Side-chain swaps in a minibinder against a CHC2-type zinc finger protein

The target was a CHC2-type zinc finger domain-containing protein from Ktedonobacterales, and the sequence used may be a single domain of it.

Target sequence: MTPEPLAFPRAARSTTTGLIAWVNEELDLRDVVEKTRPETALRDAGKGCIGWCPWHDDTSAQSDGTPGTPSLYVVRDKLHGWSWRCLSTNCGANSGPMHHAFDWLLWHCAGQLPQAMALANEWKGQRDE

Starting minibinder, 63 residues: MTEEELRKRVEEIAEKISKIAEKKGYYVYPFQDDLDGSYWLTIYIPFYEDDKEYMRSVHIRLN

The site on the target spanned a helical face from Thr16 to Glu25, a loop from Pro97 to His100, and a largely hydrophobic patch running from Phe102 to Pro114. Asp77, His80 and the N-terminal tail bordered it. The binder met this surface mainly with three strands. All structures and outcomes here were computed, and none was measured by experiment. Each design was made from, and compared with, the best one up to that point, called the working design.

Design 1. Isoleucine went in place of Leu6, a residue of the binder's helix with no lasting hold on the target. The ranking was about the same, and the starting sequence remained the working design. Isoleucine made no consistent contact either, which probably explains the indifference.

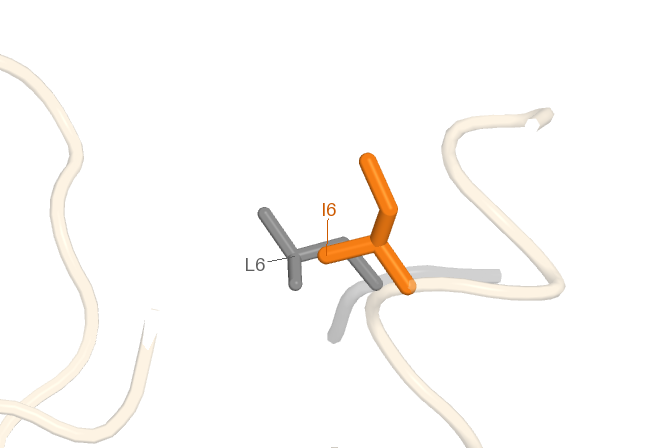
Isoleucine in place of binder Leu6, with no target residue near enough to draw; close-ups show old side chains in gray, new ones in orange and target residues in blue. These views use one predicted model apiece and draw its polar contacts as dashes; the discussion ignores those that don't recur across predictions.

Design 2. Phenylalanine was put in place of His59, which lay against target Pro97 from the binder's third strand. This came out ahead in the prediction and became the working design. The new ring kept Pro97 and also reached target His99. A less polar ring may suit that loop, although hydrogen bonds also came and went elsewhere.

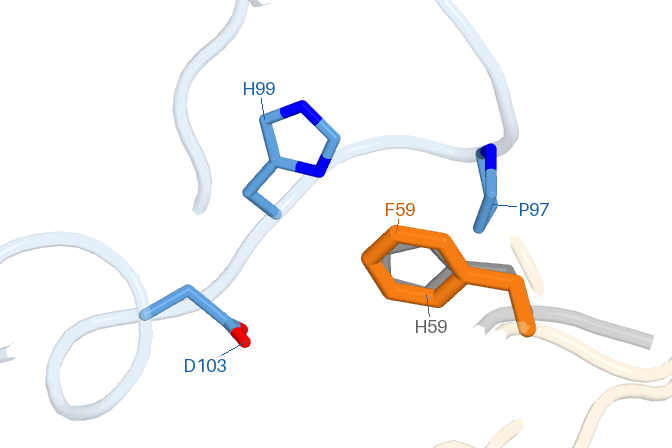
Phenylalanine in place of His59, with target Pro97, His99 and Asp103.

Design 3. Leucine went in place of Phe31, aspartate in place of Pro46 and isoleucine in place of Glu53. Phe31 had rested on target Pro97 and His100, Pro46 had grazed Leu113, and Glu53 had touched Leu113 and Pro114, with a backbone hydrogen bond to the former. The design ranked worse and was dropped. All three positions kept their partners, so their contacts did not explain the loss.

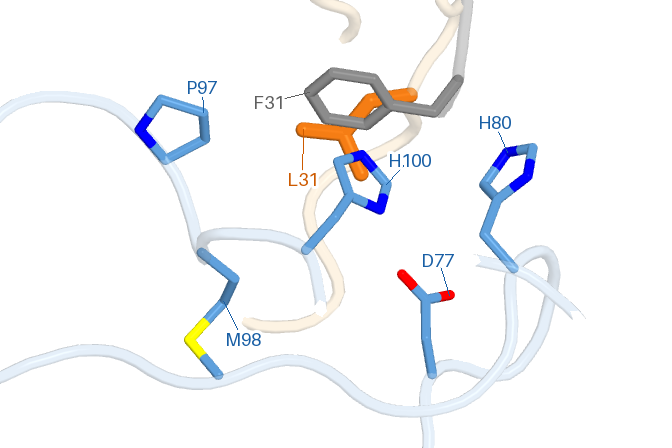
Leucine in place of Phe31, with target His80, Pro97 and His100.

Design 4. Leucine was tried in place of Glu11, a helix residue touching target Leu6. The prediction hardly moved, and the swap was not kept. Leucine met the same partner, apparently gaining nothing from being more hydrophobic.

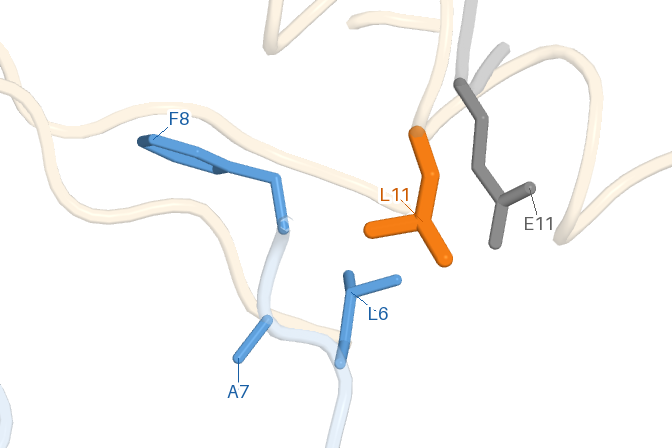
Leucine in place of Glu11, with target Leu6, Ala7 and Phe8.

Design 5. This design had threonine in place of Tyr29 and arginine in place of Glu53. Tyr29 had covered target Ala21, Asn24, Glu25 and His100 and hydrogen-bonded to Glu25, while Glu53 adjoined Leu113 and Pro114. The pair was inferior by the score and was discarded. Arginine preserved the contacts at 53, but the short threonine only brushed Asn24, making the missing tyrosine the likelier cause.

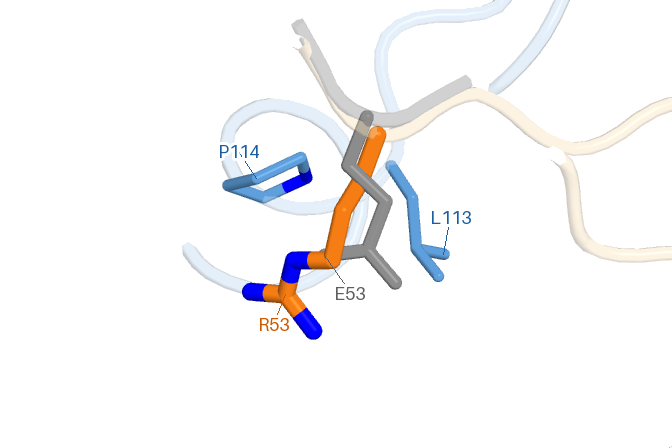
Arginine in place of Glu53, with target Leu113 and Pro114.

Design 6. Tryptophan went in place of Phe31, the ring against target Pro97 and His100. It ranked level with the working design, which stood. The larger ring added target His80 and a hydrogen bond to His100, but binder Arg7 and Glu11 lost contacts with the target's tail. Gains and losses may have cancelled.

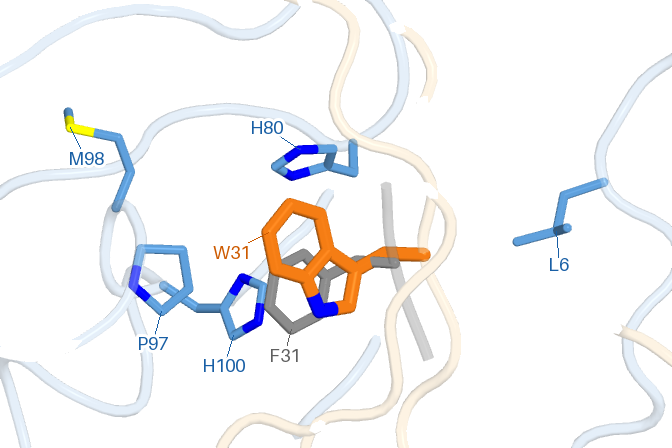
Tryptophan in place of Phe31, with target His80, Pro97 and His100.

Design 7. Alanine went in place of Val10, which touched target Leu6, and tyrosine in place of Asp34, a loop residue close to the likewise negative target Asp77. The result was superior by the score, and both swaps were carried forward. Ala10 only skimmed target Phe8, whereas Tyr34 spread across Val75, Asp77, His80 and Met98. Relief of charge repulsion plausibly helped, though neither swap was tested alone.

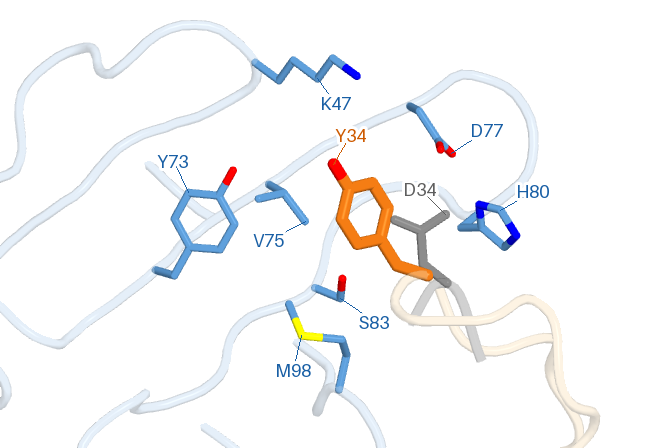
Tyrosine in place of Asp34, with target Val75, Asp77, His80 and Met98.

Design 8. The swaps were phenylalanine in place of Tyr27, tyrosine in place of Phe31 and glutamate in place of Gln32. Tyr27 had lain on target Thr16, Thr17 and Ile20, Phe31 on Pro97 and His100, and Gln32 on His80. The design came out far behind in the prediction and was set aside. Phe27 lost Ile20. Tyr31 reached His80 and Glu32 made a backbone hydrogen bond to it, while binder Tyr34 lost both His80 and Met98. The neighboring swaps may have disturbed that loop, but the blame could not be divided.

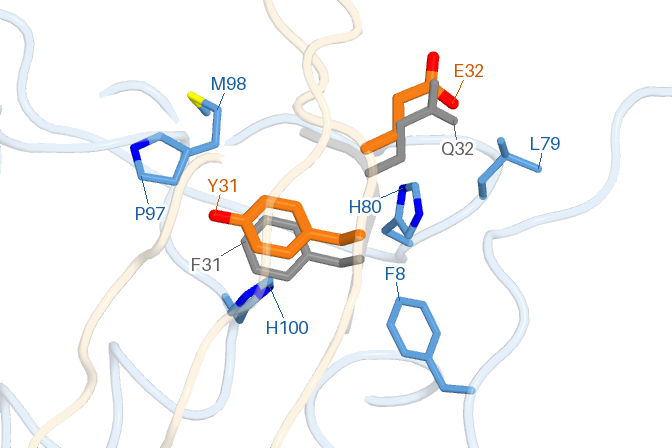
Tyrosine in place of Phe31 and glutamate in place of Gln32, with target His80, Pro97, Met98 and His100.

Design 9. Phenylalanine was put in place of Tyr29, the hydrogen-bond partner of target Glu25, and arginine in place of Leu35, which touched target Arg85 and Met98. This ranked worse, so neither was kept. Lacking the hydroxyl, Phe29 lost the bond and touched only Ile20 and Ala21. Arg35 kept its neighbors but brought a positive charge close to Arg85. Either change could have been costly.

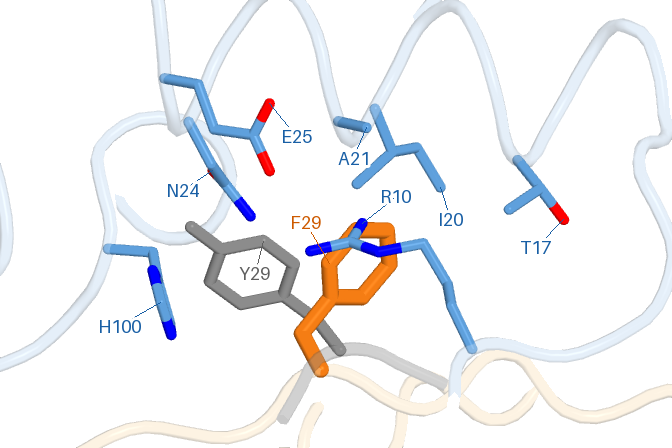
Phenylalanine in place of Tyr29, with target Ile20, Ala21, Asn24 and Glu25.

Design 10. Histidine went in place of Tyr27, threonine in place of Val28 and lysine in place of Tyr48. Tyr27 had covered target Thr16, Thr17 and Ile20, Val28 had grazed Thr17, and Tyr48 had no regular partner. The design ranked better and became the working design with all three swaps. His27 kept the old contacts and added hydrogen bonds to target Ser14 and Thr17, and binder Glu22 also bonded to Thr17. Contacts at 28 and 48 were unchanged, so the new polar network was the likeliest, though unproven, source of the gain.

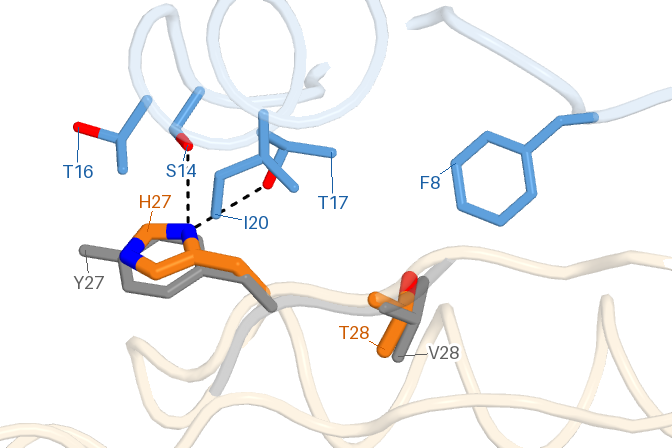
Histidine in place of Tyr27 and threonine in place of Val28, with target Ser14, Thr16, Thr17 and Ile20.

Design 11. Glycine was tried in place of Ser18, which touched target Phe8 and hydrogen-bonded to Arg13, along with arginine in place of Tyr34, which spanned target Val75, Asp77, His80 and Met98. The two designs were about even by the score, and the working design stayed. Gly18 made no lasting contact. Arg34 kept Val75 and Asp77 and bonded to the backbone of target Arg76. Avoiding a negative charge here may therefore matter more than having a ring.

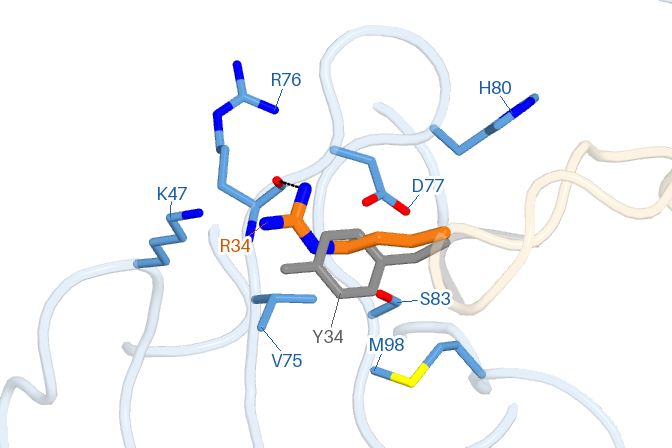
Arginine in place of Tyr34, with target Val75, Arg76, Asp77 and His80.

Design 12. Valine went in place of His27, which bonded to target Ser14 and Thr17 and lay against Thr16 and Ile20. It came out behind in the prediction and was rejected. Valine still touched Thr17 and Ile20, but its side chain cannot hydrogen-bond, and binder Glu22 lost Thr17 too. This lone swap supported the idea that histidine's polar ring suits the hydroxyl-rich start of the target helix.

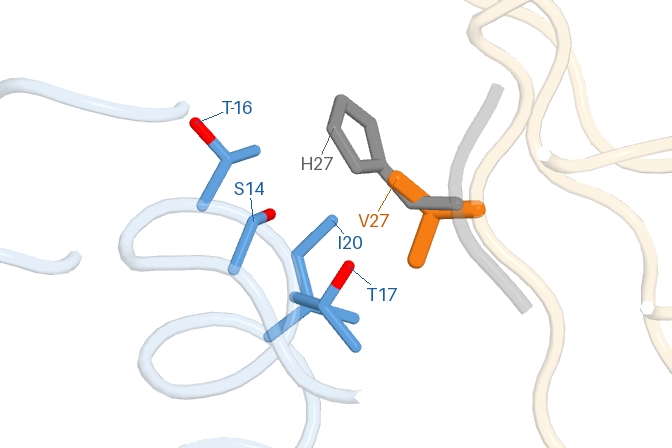
Valine in place of His27, with target Ser14, Thr16, Thr17 and Ile20.

Design 13. Asparagine was put in place of Phe31, which sat on target Pro97 and His100, and leucine in place of Gln32, which sat on His80. The design ranked far worse and was dropped. Both new residues merely brushed His80, and binder residues 33 to 35 each lost an interaction. A small polar side chain probably could not fill the ring's space, though the leucine may have contributed.

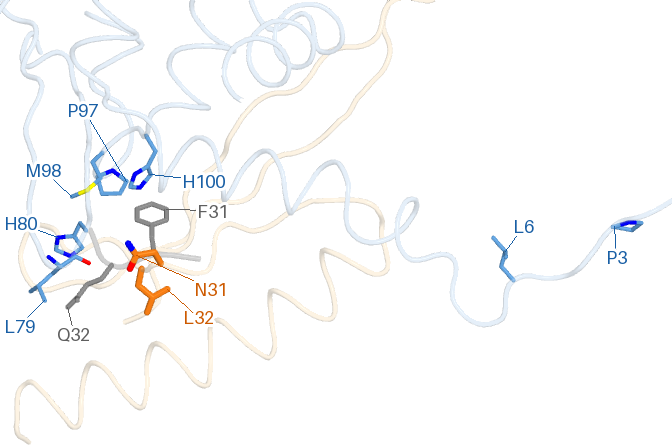
Asparagine in place of Phe31 and leucine in place of Gln32, with target His80, Pro97 and His100.

Design 14. Aspartate went in place of both Glu15, which touched target Pro9, and Glu53, which met target Pro114 and the backbone of Leu113. The prediction was essentially unchanged, and neither swap was adopted. Asp15 made only glancing contacts, while Asp53 kept both interactions, as might be expected where the hydrogen bond belongs to the main chain.

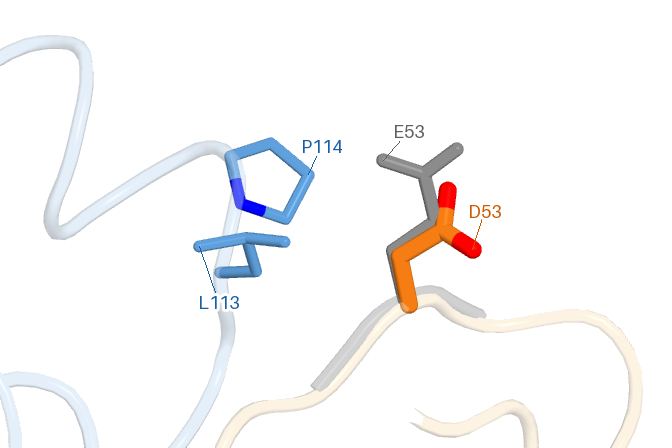
Aspartate in place of Glu53, with target Leu113 and Pro114.

Design 15. Lysine was tried in place of Arg7, which touched target Leu6 and bonded to the backbone of Glu4 and Pro5. It ranked about the same and was not kept. Lysine lost those bonds and only grazed Leu6, suggesting that this grip on the tail was worth little.

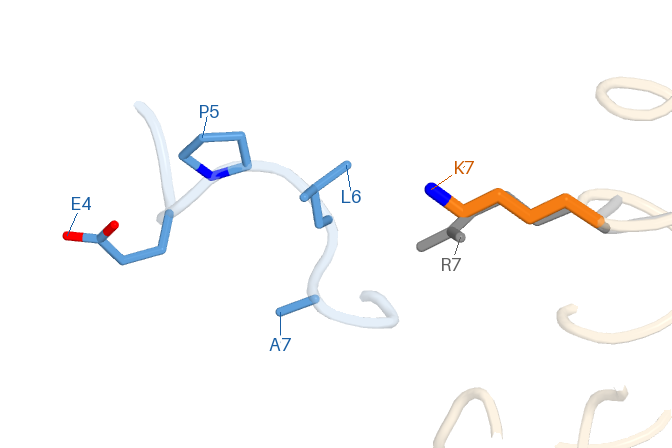
Lysine in place of Arg7, with target Glu4, Pro5 and Leu6.

Design 16. Phenylalanine went in place of Glu11, which touched target Leu6 and bonded to the Ala7 backbone, and histidine in place of Phe59, which met target Pro97 and His99. The score showed no real difference, so the working design stood. Phe11 lay along Leu6, Ala7 and Phe8, while His59 lost His99. Either the new ring offset the reversal of design 2, or Phe59 mattered less by this stage.

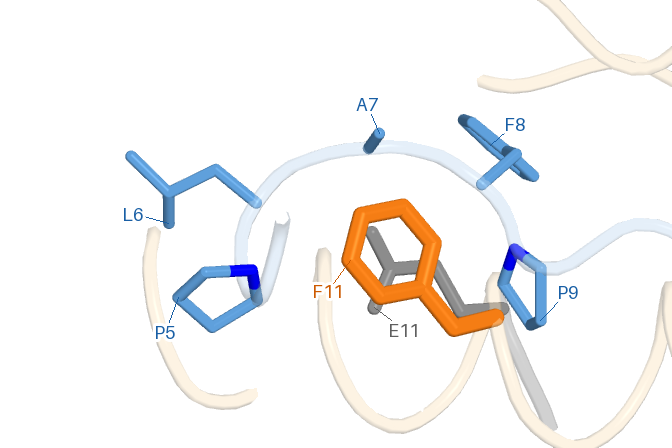
Phenylalanine in place of Glu11, with target Leu6, Ala7 and Phe8.

Design 17. This design had tryptophan in place of Glu11, arginine in place of Tyr34 and lysine in place of Trp40. The old residues had touched, respectively, target Leu6 and Ala7, the patch around Asp77, and Pro97. It came out level in the prediction and was not carried forward. Trp11 kept Leu6, Arg34 kept only Val75, and Lys40 still reached Pro97. These positions appeared tolerant, although opposing effects could have been hidden.

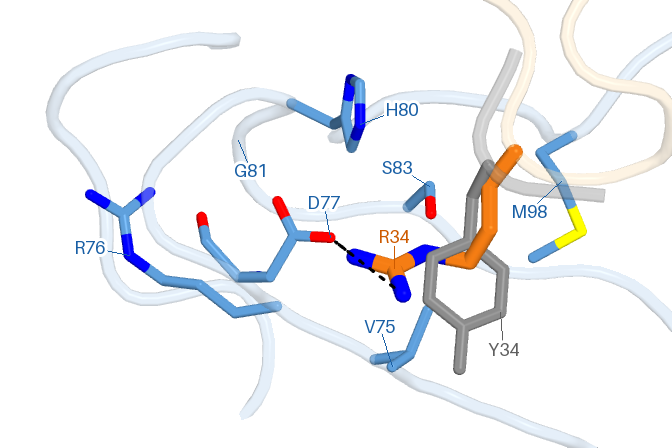
Arginine in place of Tyr34, with target Val75, Asp77, His80 and Met98.

Design 18. Lysine went in place of Glu15, leucine in place of Tyr44 and glutamate in place of Tyr54. Glu15 had touched target Pro9, and Tyr54 target Gly111 and Gln112. Tyr44 had nestled among target Ile20, Phe102 and Leu106 while hydrogen-bonding to Asp103. The design was far inferior by the score and was discarded. The complex could not be modelled reliably, so no new contacts could be read. Tyr44 was the leading suspect, since leucine offers neither its ring nor its hydroxyl, but the swaps were not separated.

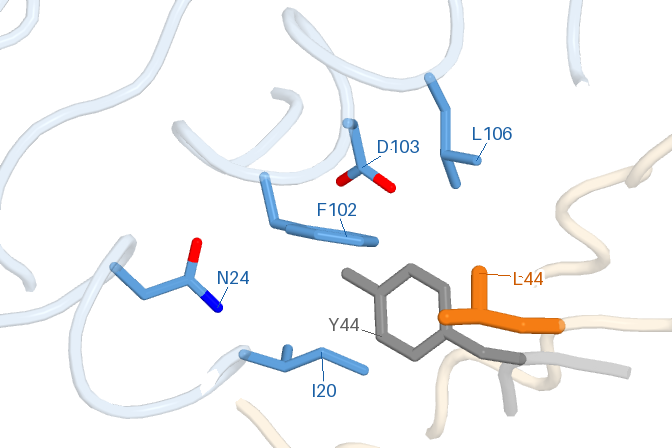
Leucine in place of Tyr44, with target Ile20, Phe102, Asp103 and Leu106.

Design 19. Leucine was put in place of both Phe31 and Met55. Phe31 had rested on target Pro97 and His100, while Met55 lay against Phe102, Leu106 and Leu113 and paired its backbone with Gly111. This ranked far worse and was not kept. Leu55 retained methionine's partners, but Leu31 no longer held the target, the binder shifted, and its His27 lost the bond to target Ser14. Losing the ring at 31 seemed the likelier cause, though the branched leucine at 55 may have played a part.

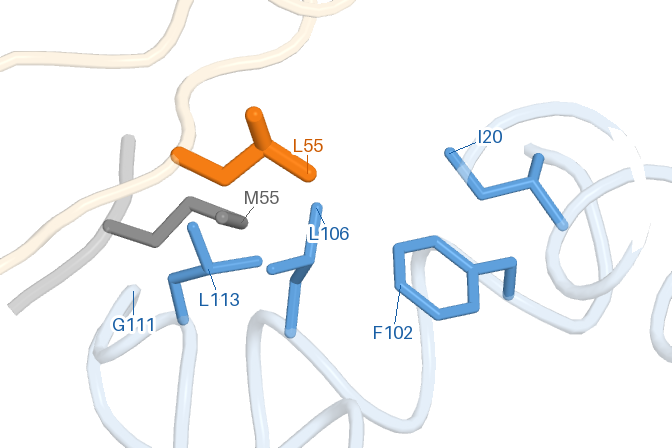
Leucine in place of Met55, with target Phe102, Leu106, Gly111 and Leu113.

The best overall was design 10, which ranked far better than the start and had a confidently predicted interface. It carried Ala10, His27, Thr28, Tyr34, Lys48 and Phe59.

Final sequence: MTEEELRKRAEEIAEKISKIAEKKGYHTYPFQDYLDGSYWLTIYIPFKEDDKEYMRSVFIRLN

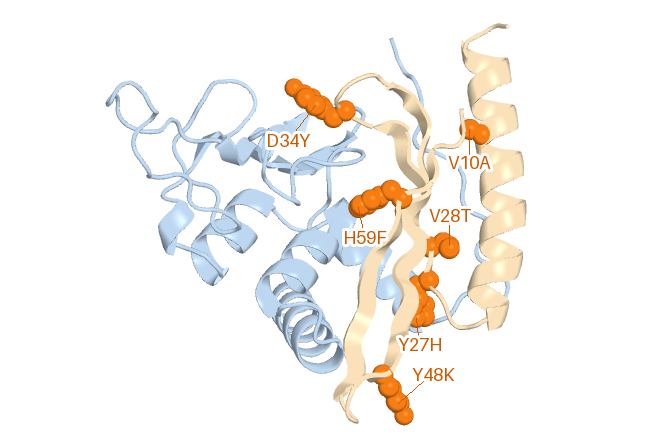
The final complex, with the target in pale blue, the binder in pale orange and side chains that differ from the start as orange spheres.

For this target, the predictions favored a binder sheet with several well-placed rings. Histidine suited position 27, where it bonded to target Ser14 and Thr17. Tyrosine suited 29, with its hydroxyl reaching target Glu25, and 44, where it joined hydrophobic contact with a bond to target Asp103. Position 31 did best with phenylalanine or tryptophan against target Pro97 and His100, and phenylalanine at 59 helped when first introduced. Position 34 accepted tyrosine or arginine beside target Asp77. Binder residues 53 and 55 paired their backbones with target Leu113 and Gly111, with methionine at 55 covering the hydrophobic patch. The helix positions facing the target's tail tolerated varied side chains without a clear gain.

The predictions argued against valine at 27, removing the hydroxyl at 29, shrinking the side chains at 31 or 44, and placing like charges beside target Asp77 or Arg85. Tyrosine at 31 also appeared only in a much poorer design. Apart from the valine, these cautions rest on swaps made in combination.